**Computed Substitution Trials of a 64-Residue Minibinder against a Treponema DUF4469 Domain-Containing Protein**

The site considered here poses a mixed chemical problem. Its strands present a greasy surface of proline, leucine, valine and isoleucine, but an acidic side chain and a basic one lie close by, and the surrounding loops are rich in serine and exposed backbone. A binder must therefore bury nonpolar side chains while still answering charges and polar groups. The target was the DUF4469 domain-containing protein from unclassified Treponema, and the sequence shown may be one domain of it. Structures and outcomes alike were computed, not measured, so whether any of these designs binds is unknown.

Target sequence: MARTTGRNTRTDRRISLSASTPSASLAVRSVRTDAENRAGVGDYIRILGRDLHFEPEDARCGVFFVDGSAARSPEYEVVTNEVVVARVPAGLSAGPYLLRLRRSGGEGGYHELGASSVFIVE

Starting binder sequence: SLNPAAMTEEELERFVEKMGKLAEVVEAELEEGGLSEEVERQHRETIALYEYAKKELEKKRRAN

Computed backbone of the complex, before any changes:
């Protein structure tokens, strides 16, 4: 069965990949401080949105902190379609990151969800 | 709040360095295309923040 979504920088005519389709900006707050788009290393953040569910055991899925490379959140307390609670990875330097959520797109594909927004690790 | 003008020179140097990496990512995604209006707007805002931060850093360096 063909994939329904895809993202691909190549000009290959038969490659179908999931595209980062913005469903909306992710609304993100620190669980500890309630501050928007910022949290300390090791803190939990709460992400609100739609169609967010992913399988935490699939290392290709999750919440990623991106700054040229990508660091996956190591721990998830809640993963539903509307709410994700994830921990800010240890070892991140302080400063800005793009926060991305990747989930399954169905039959073997993956989607990157939500609009990128600057997230500050403190 | 995220305000380059309120940062110390040392903080701003680190901020600009990391924002440059983010700008590279979002510029590549803008060039590839296929983004919604909302994502494109947010990406342009990220680039604008980076450019503003660079200007503020230059100002702080000249004042010292």
């Amino acid at each position: 069965m063909a994939r329904t979504t895809g993202r691909n920088t190549r000009t290959d005519r038969r490659i179908s990949l999931s595209a980062s389709t913005p469903s909306a900006s992710l609304a993100v707050r620190s669980v500890r401080t309630d501050a928007e788009n910022r949290a300390g290393v090791g803190d939990y953040i709460r992400i609100l949105g739609r169609d967010l569910h992913f399988e935490p055991e699939d290392a290709r899925c999750g919440v990623f902190f991106v700054d040229g490379s990508a660091a996956r959140s190591p721990e998830y307390e809640v993963v539903t379609n509307e709410v994700v609670v994830a921990r800010v990875p240890a070892g991140l330097s302080a400063g800005p990151y793009l926060l991305r959520l990747r989930r399954s797109g169905g039959e073997g594909g993956y989607h990157e969800l939500g609009a990128s927004s600057v997230f500050i690790v403190e | 709040s995220l305000n380059p003008a309120a940062m110390t020179e040392e903080e701003l140097e680190r901020f600009v360095e990391k924002m440059g990496k983010l700008a590279e990512v979002v510029e590549a995604e803008l060039e590839e295309g296929g983004l919604s209006e909302e994502v494109e707007r947010q990406h342009r805002e990220t680039i604008a923040l980076y450019e503003y931060a660079k200007k503020e850093l230059e100002k702080k360096r000249r004042a010292n």

In the starting model, binder helix 1 supplied most of the interface. Phe15, Met19, Leu22, Val25 and Val26 covered target Pro96 and Leu98, Lys18 paired with target Asp67, and Glu29 paired with target Arg100. Leu2, in the N-terminal loop, rested on target Ile120. Each trial below was compared with the parent sequence, meaning the best design up to that point.

Trial 1. M19R + K21R in the binder, when compared with the parent sequence, was predicted to produce much looser binding. Both positions lie on helix 1, where Met19 had covered target Pro96 and Lys21 had lain against target Asp67. The variant's placement could not be modelled reliably, so its new contacts are unknown. Exchanging nonpolar Met19 for a charged side chain beside a proline probably contributed, though the pair was not separated. The parent sequence was retained.

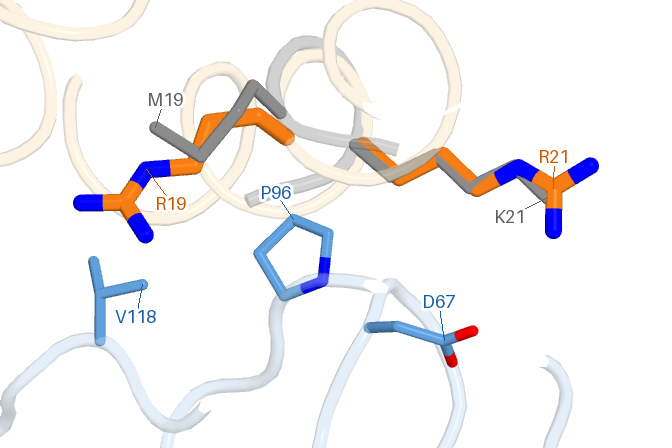
Close-up of M19R + K21R, laid onto the earlier design's pose, with the old side chains gray, the new ones orange and target residues Asp67, Pro96 and Val118 blue. Throughout, dashed lines are the polar contacts of just the one model drawn; only those that persist from model to model count as bonds in the text.

Trial 2. For A6N + Q42E, the model expected binding to hold. Residue 6, in the N-terminal loop, had no lasting target contact before or after. Gln42, on helix 2, had only grazed target Ser25, Ala115 and Ser116, and Glu42 settled against Ser116. A polar side chain replaced another at a lightly used edge, which may be why little changed. The parent sequence was retained.

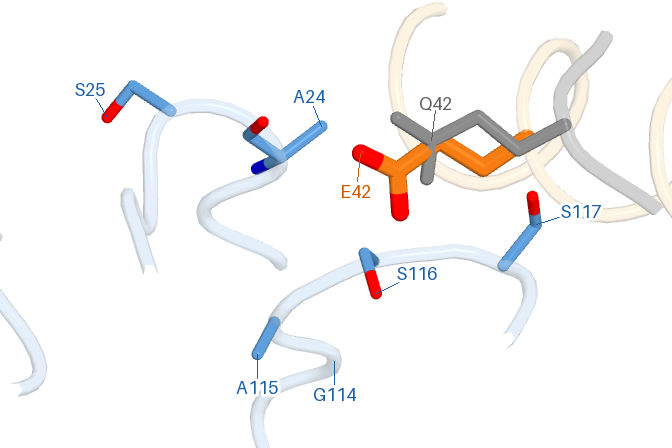
Close-up of Q42E with target residues Ala24, Ser25, Gly114, Ala115, Ser116 and Ser117.

Trial 3. Under L22E + S36F, the modelled interface with the target became far weaker. Leu22, central on helix 1, had touched target Asp67, Pro96, Tyr97 and Leu98; Glu22 kept none of these. Ser36, in the loop between the helices, had brushed target Pro22, and Phe36 made no lasting contact. The binder also adopted a different pose. An acidic side chain suits neither the nonpolar patch nor nearby Asp67, a likely factor, although S36F was not tested apart. The parent sequence was retained.

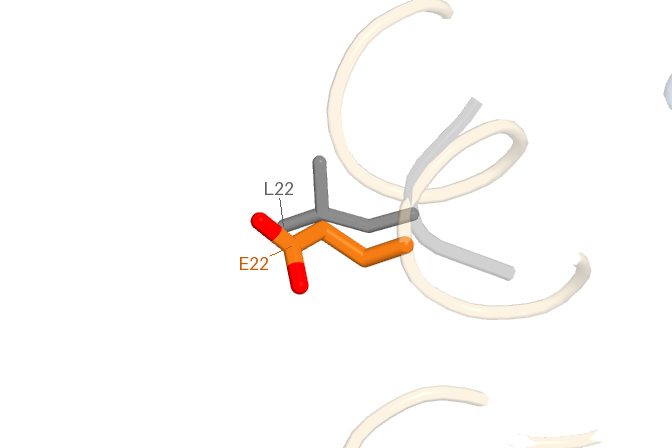
Close-up of L22E, with the old binder laid onto the new pose; no target residue is close enough to be drawn.

Trial 4. Incorporating K18T + E32W was predicted to reduce affinity greatly. On helix 1, Lys18 had formed a salt bridge with target Asp67, hydrogen bonded to Tyr97 and lain along Ala94, Gly95 and Pro96. Glu32, near the helix's end, had only skimmed target Arg7. No dependable placement emerged for the variant. Threonine is short and uncharged, so it could not replace the salt bridge, which may account for part of the loss; the share due to E32W is unresolved. The parent sequence was retained.

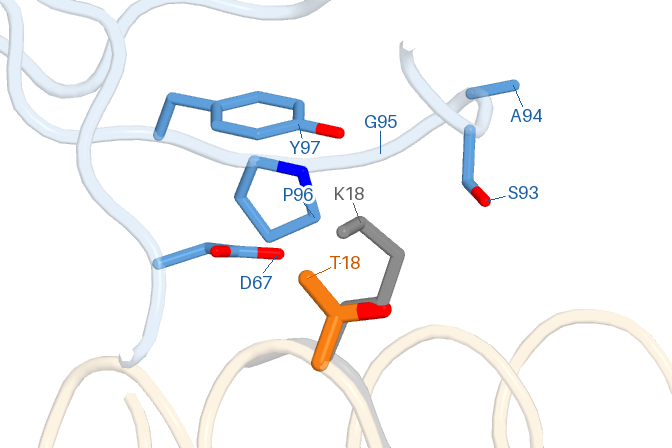
Close-up of K18T with target residues Asp67, Ser93, Ala94, Gly95, Pro96 and Tyr97.

Trial 5. For K21H + V25I against the parent sequence, the computed verdict was better. Both residues sit on helix 1. Lys21 had rested on target Asp67, whereas the His21 side chain hydrogen bonded to that residue's backbone. Position 25 stayed on target Leu98, where isoleucine offers a slightly larger nonpolar surface than valine. Elsewhere, Lys18 lost its contact with Ala94 and its hydrogen bond to Tyr97. The new polar contact and added bulk may have outweighed those losses, but the pair cannot be divided. Both substitutions were carried forward.

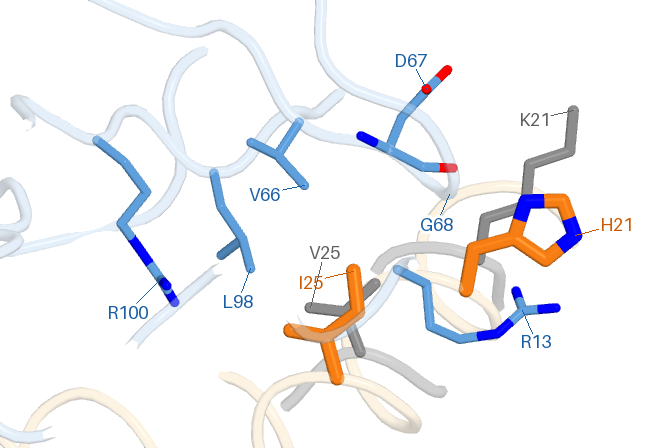
Close-up of K21H + V25I with target residues Arg13, Val66, Asp67, Gly68, Leu98 and Arg100.

Trial 6. Versus the parent sequence, K18L + Q42E was predicted to bind much worse. Lys18 had held its salt bridge with target Asp67 and covered Gly95, Pro96 and Tyr97; Leu18 kept only Pro96. On helix 2, Gln42 had rested on target Ser116, and Glu42 lost that contact. Leucine cannot pair with an acidic residue, so the missing salt bridge is a plausible cause. Q42E had also been present in the neutral second trial, but that does not isolate its effect here. The parent sequence was retained.

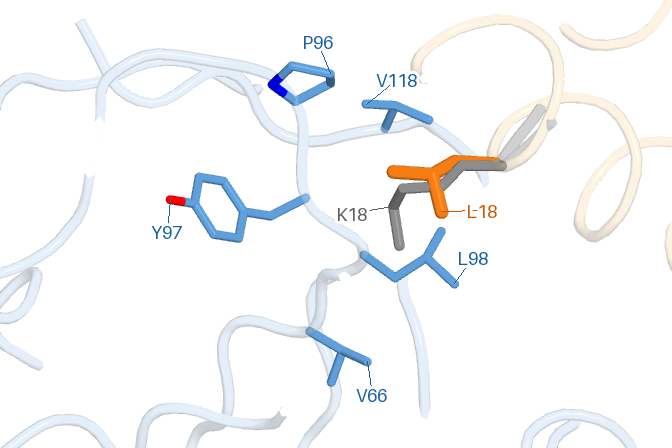
Close-up of K18L, with the old binder laid onto the new pose, and target residues Val66, Pro96, Tyr97, Leu98 and Val118.

Trial 7. L2H + L22Y in the binder, when compared with the parent sequence, was predicted to produce much looser binding. Leu2 had covered target Ile120 from the N-terminal loop. Leu22, on helix 1, had touched Asp67, Pro96, Tyr97, Leu98 and Val118. The variant could not be placed with confidence. Both changes put more polar side chains where leucine had met nonpolar residues, and tyrosine is also bulkier, so a poorer fit is likely. Which change mattered more is unknown. The parent sequence was retained.

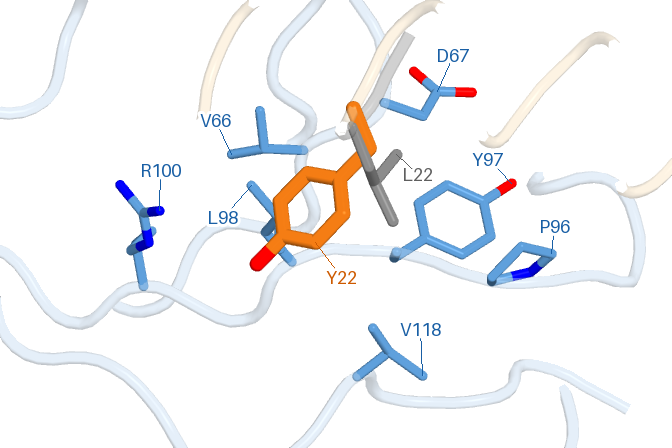
Close-up of L22Y, laid onto the earlier design's pose, with target residues Val66, Asp67, Pro96, Tyr97, Leu98, Arg100 and Val118.

Trial 8. For E29Q + T46S, the model expected binding to fall sharply. Glu29, on helix 1, had formed a salt bridge with target Arg100, and Thr46, on helix 2, had rested on target Val118. The variant's pose was too uncertain to read. Glutamine is similar in size to glutamate but carries no charge, so loss of the ionic pair probably contributed. T46S also removed a methyl group beside a valine, and its share remains open. The parent sequence was retained.

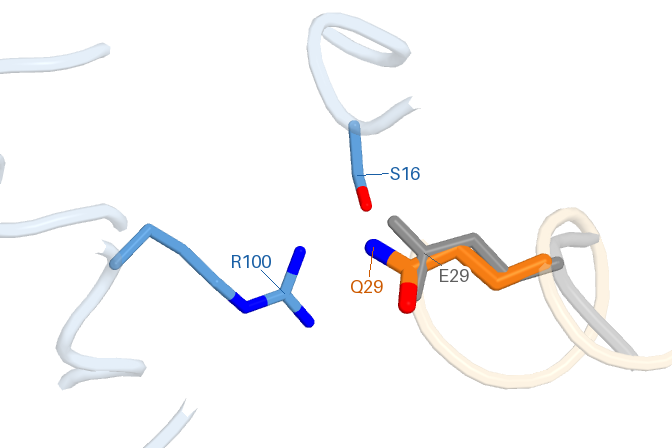
Close-up of E29Q, laid onto the earlier design's pose, with target residues Ser16 and Arg100.

Trial 9. Under L2M + E32F, the modelled interface with the target became neither stronger nor weaker. Met2 stayed on target Ile120, as Leu2 had. At position 32, near the end of helix 1, neither glutamate nor phenylalanine held a steady contact. One nonpolar side chain replaced another at position 2, which fits the unchanged result. The parent sequence was retained.

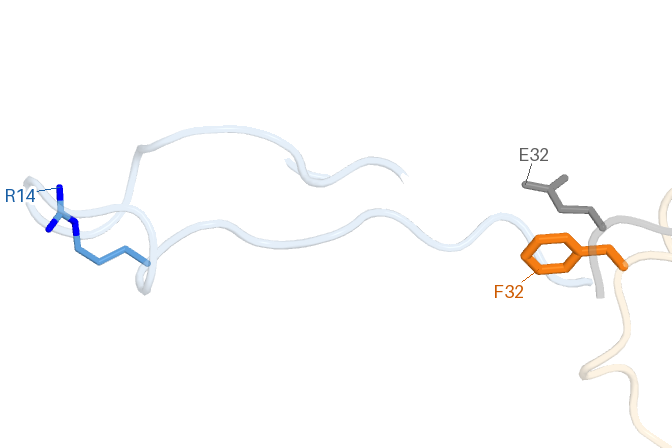
Close-up of E32F with target residue Arg14.

Trial 10. Incorporating A28F + H43F was not predicted to alter affinity. Ala28, on helix 1, had lacked a steady partner, and Phe28 lay against target Arg14. His43, on helix 2, had grazed target Arg100, and Phe43 moved onto Ala115. The Ser36 side chain also gained a hydrogen bond to the backbone of target Ser23. The contacts do not explain why these additions brought no predicted benefit. The parent sequence was retained.

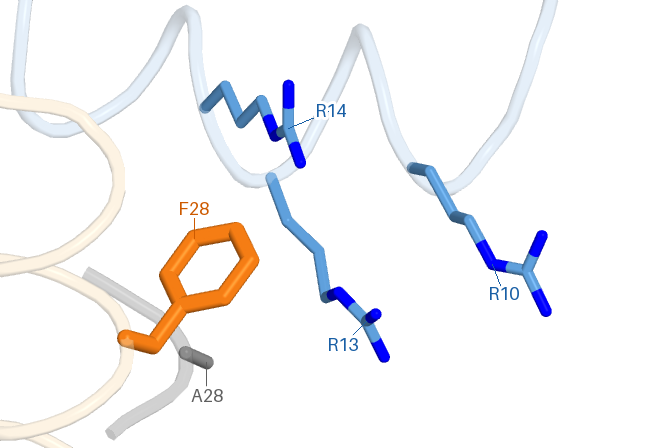
Close-up of A28F with target residues Arg10, Arg13 and Arg14.

Trial 11. For A28G + E45D against the parent sequence, the computed verdict was equivalent. Residue 28 on helix 1 and residue 45 on helix 2 had no lasting target contact in either model. Small changes away from the interface would be expected to matter little. The parent sequence was retained.

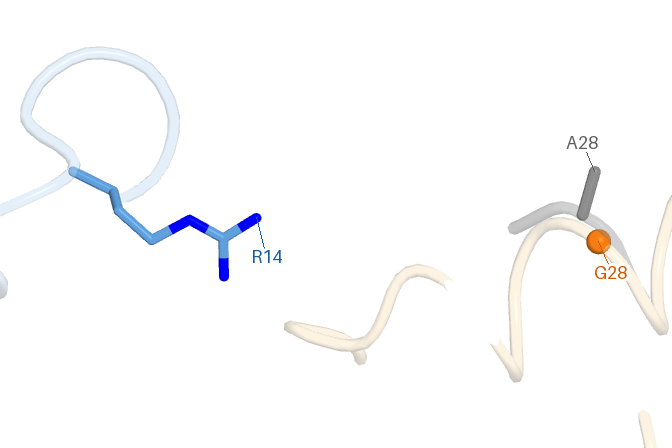
Close-up of A28G with target residue Arg14.

Trial 12. Versus the parent sequence, E24D + Q42L was predicted to bind equally well. Residue 24, on helix 1, made no steady contact in either form. Gln42 had rested on target Ser116; Leu42 reached Leu98, Ser116 and Ser117. The pose shifted: Leu2 gained Ala94, Phe15 gained Ile120, and Lys18 packed against Asp67 but left Gly95. Gains and losses may have balanced, though the contacts do not settle it. The parent sequence was retained.

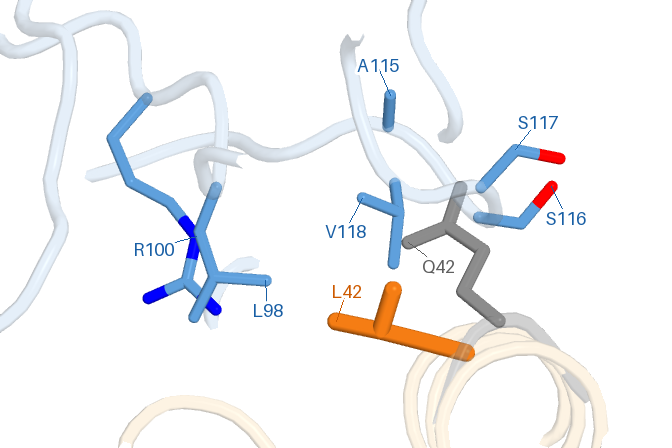
Close-up of Q42L, with the old binder laid onto the new pose, and target residues Leu98, Arg100, Ala115, Ser116, Ser117 and Val118.

Trial 13. V26P + E29R in the binder, when compared with the parent sequence, was predicted to produce much looser binding. On helix 1, Val26 had covered target Leu98 and Glu29 had paired with target Arg100. No trustworthy pose was obtained. Proline tends to disrupt a helix, and Arg29 would set like charges together; either could have been responsible. The parent sequence was retained.

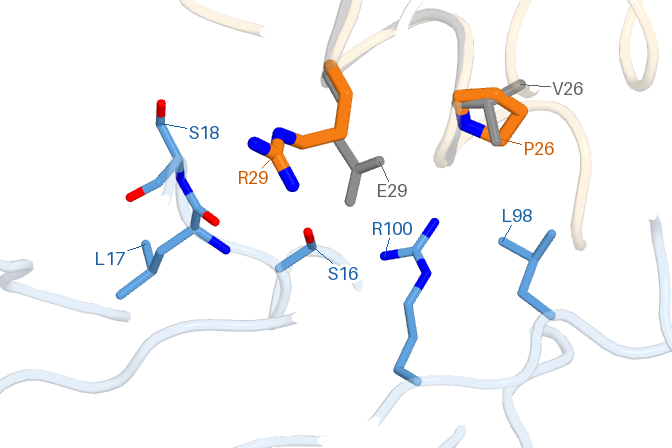
Close-up of V26P + E29R, laid onto the earlier design's pose, with target residues Ser16, Leu17, Ser18, Leu98 and Arg100.

Trial 14. For L2I + K18R, the model expected binding to rise. Ile2 stayed on target Ile120. Arg18 kept the salt bridge with Asp67 and the contact with Pro96, and its side chain hydrogen bonded to Ser93, Tyr97 and the backbone of Ala94 and Pro96. Arginine can form more hydrogen bonds than lysine, a likely advantage here, although L2I was not tested alone. Both substitutions were carried forward.

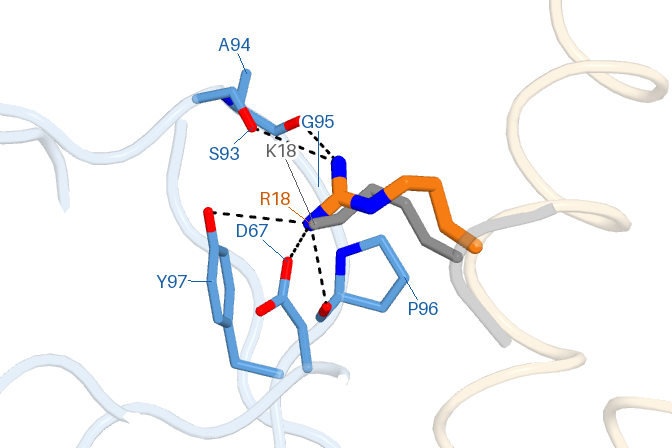
Close-up of K18R with target residues Asp67, Ser93, Ala94, Gly95, Pro96 and Tyr97.

Trial 15. Under S1N + E29K, the modelled interface with the target became far weaker. Ser1, at the N-terminus, had only brushed target Arg38. Glu29 had paired with target Arg100 and touched Pro22. The variant's pose could not be relied on. Lysine would place a positive charge near Arg100, a probable source of the loss, with any part played by S1N unresolved. The parent sequence was retained.

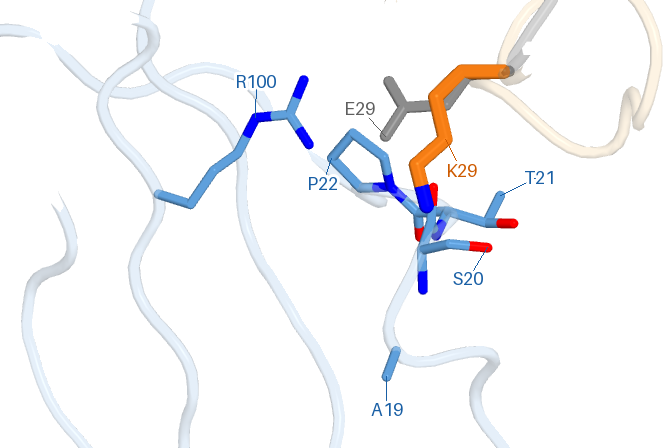
Close-up of E29K, laid onto the earlier design's pose, with target residues Ala19, Ser20, Thr21, Pro22 and Arg100.

Trial 16. Incorporating E32Q + E38R was predicted to boost affinity. Glu32 had made no steady contact, whereas Gln32 hydrogen bonded to target Ser20 and lay against Thr21. On helix 2, residue 38 rested on target Ser25 in both forms. The side chains of Ser36 and Gln42 also gained hydrogen bonds to the backbone of target Ser23 and Ala115, respectively. An uncharged polar side chain suits the serine- and threonine-bearing loop, which may have helped, but E38R cannot be excluded as a contributor. Both substitutions were carried forward.

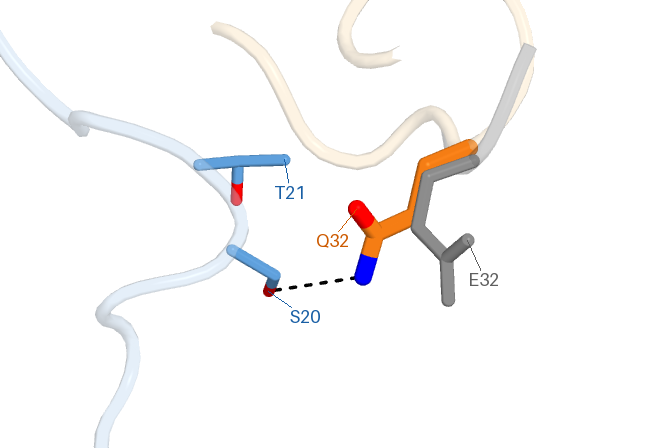
Close-up of E32Q with target residues Ser20 and Thr21.

The sequence from trial 16 was the overall best, and was predicted to be far better than the start. It combined L2I, K18R, K21H, V25I, E32Q and E38R.

Final binder sequence: SINPAAMTEEELERFVERMGHLAEIVEAELEQGGLSERVERQHRETIALYEYAKKELEKKRRAN

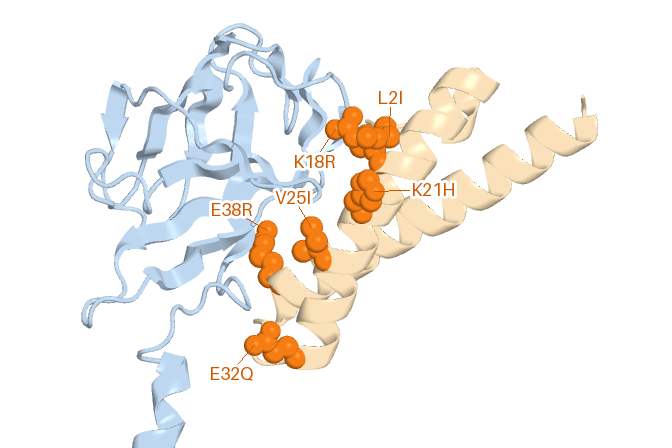
The whole final complex, with the target pale blue, the binder pale orange and the side chains that differ from the start shown as orange spheres.

Taken together, the predictions favored a binder whose helix 1 presents a nonpolar face to target Pro96 and Leu98. Phe15, Met19, Leu22, Ile25 and Val26 formed that face in the final model. Leu22 appeared demanding, since pairs containing glutamate or tyrosine there fared far worse. Charge at position 19 and proline at position 26 are also best avoided, with the caution that each was tried only alongside another change. Position 2 favored a nonpolar side chain near target Ile120: leucine, methionine and isoleucine all kept that contact.

Charges at two positions seemed to matter most. Position 18 called for a positive side chain facing target Asp67, with arginine favored over lysine in its pair, while pairs containing threonine or leucine fared far worse. Position 29 called for glutamate facing target Arg100, since pairs containing glutamine, lysine or arginine all fared far worse.

The loops favored modest polar contacts, such as Gln32 with target Ser20 and Ser36 with the backbone of Ser23. Position 42 was more tolerant, as glutamate and leucine each appeared in a neutral pair. His21 belonged to a favorable pair, but showed no listed contact in the final model, so its value is uncertain. Extra bulk at position 28 brought no predicted gain. Because every trial changed two residues, these preferences remain inferences to be tested one substitution at a time.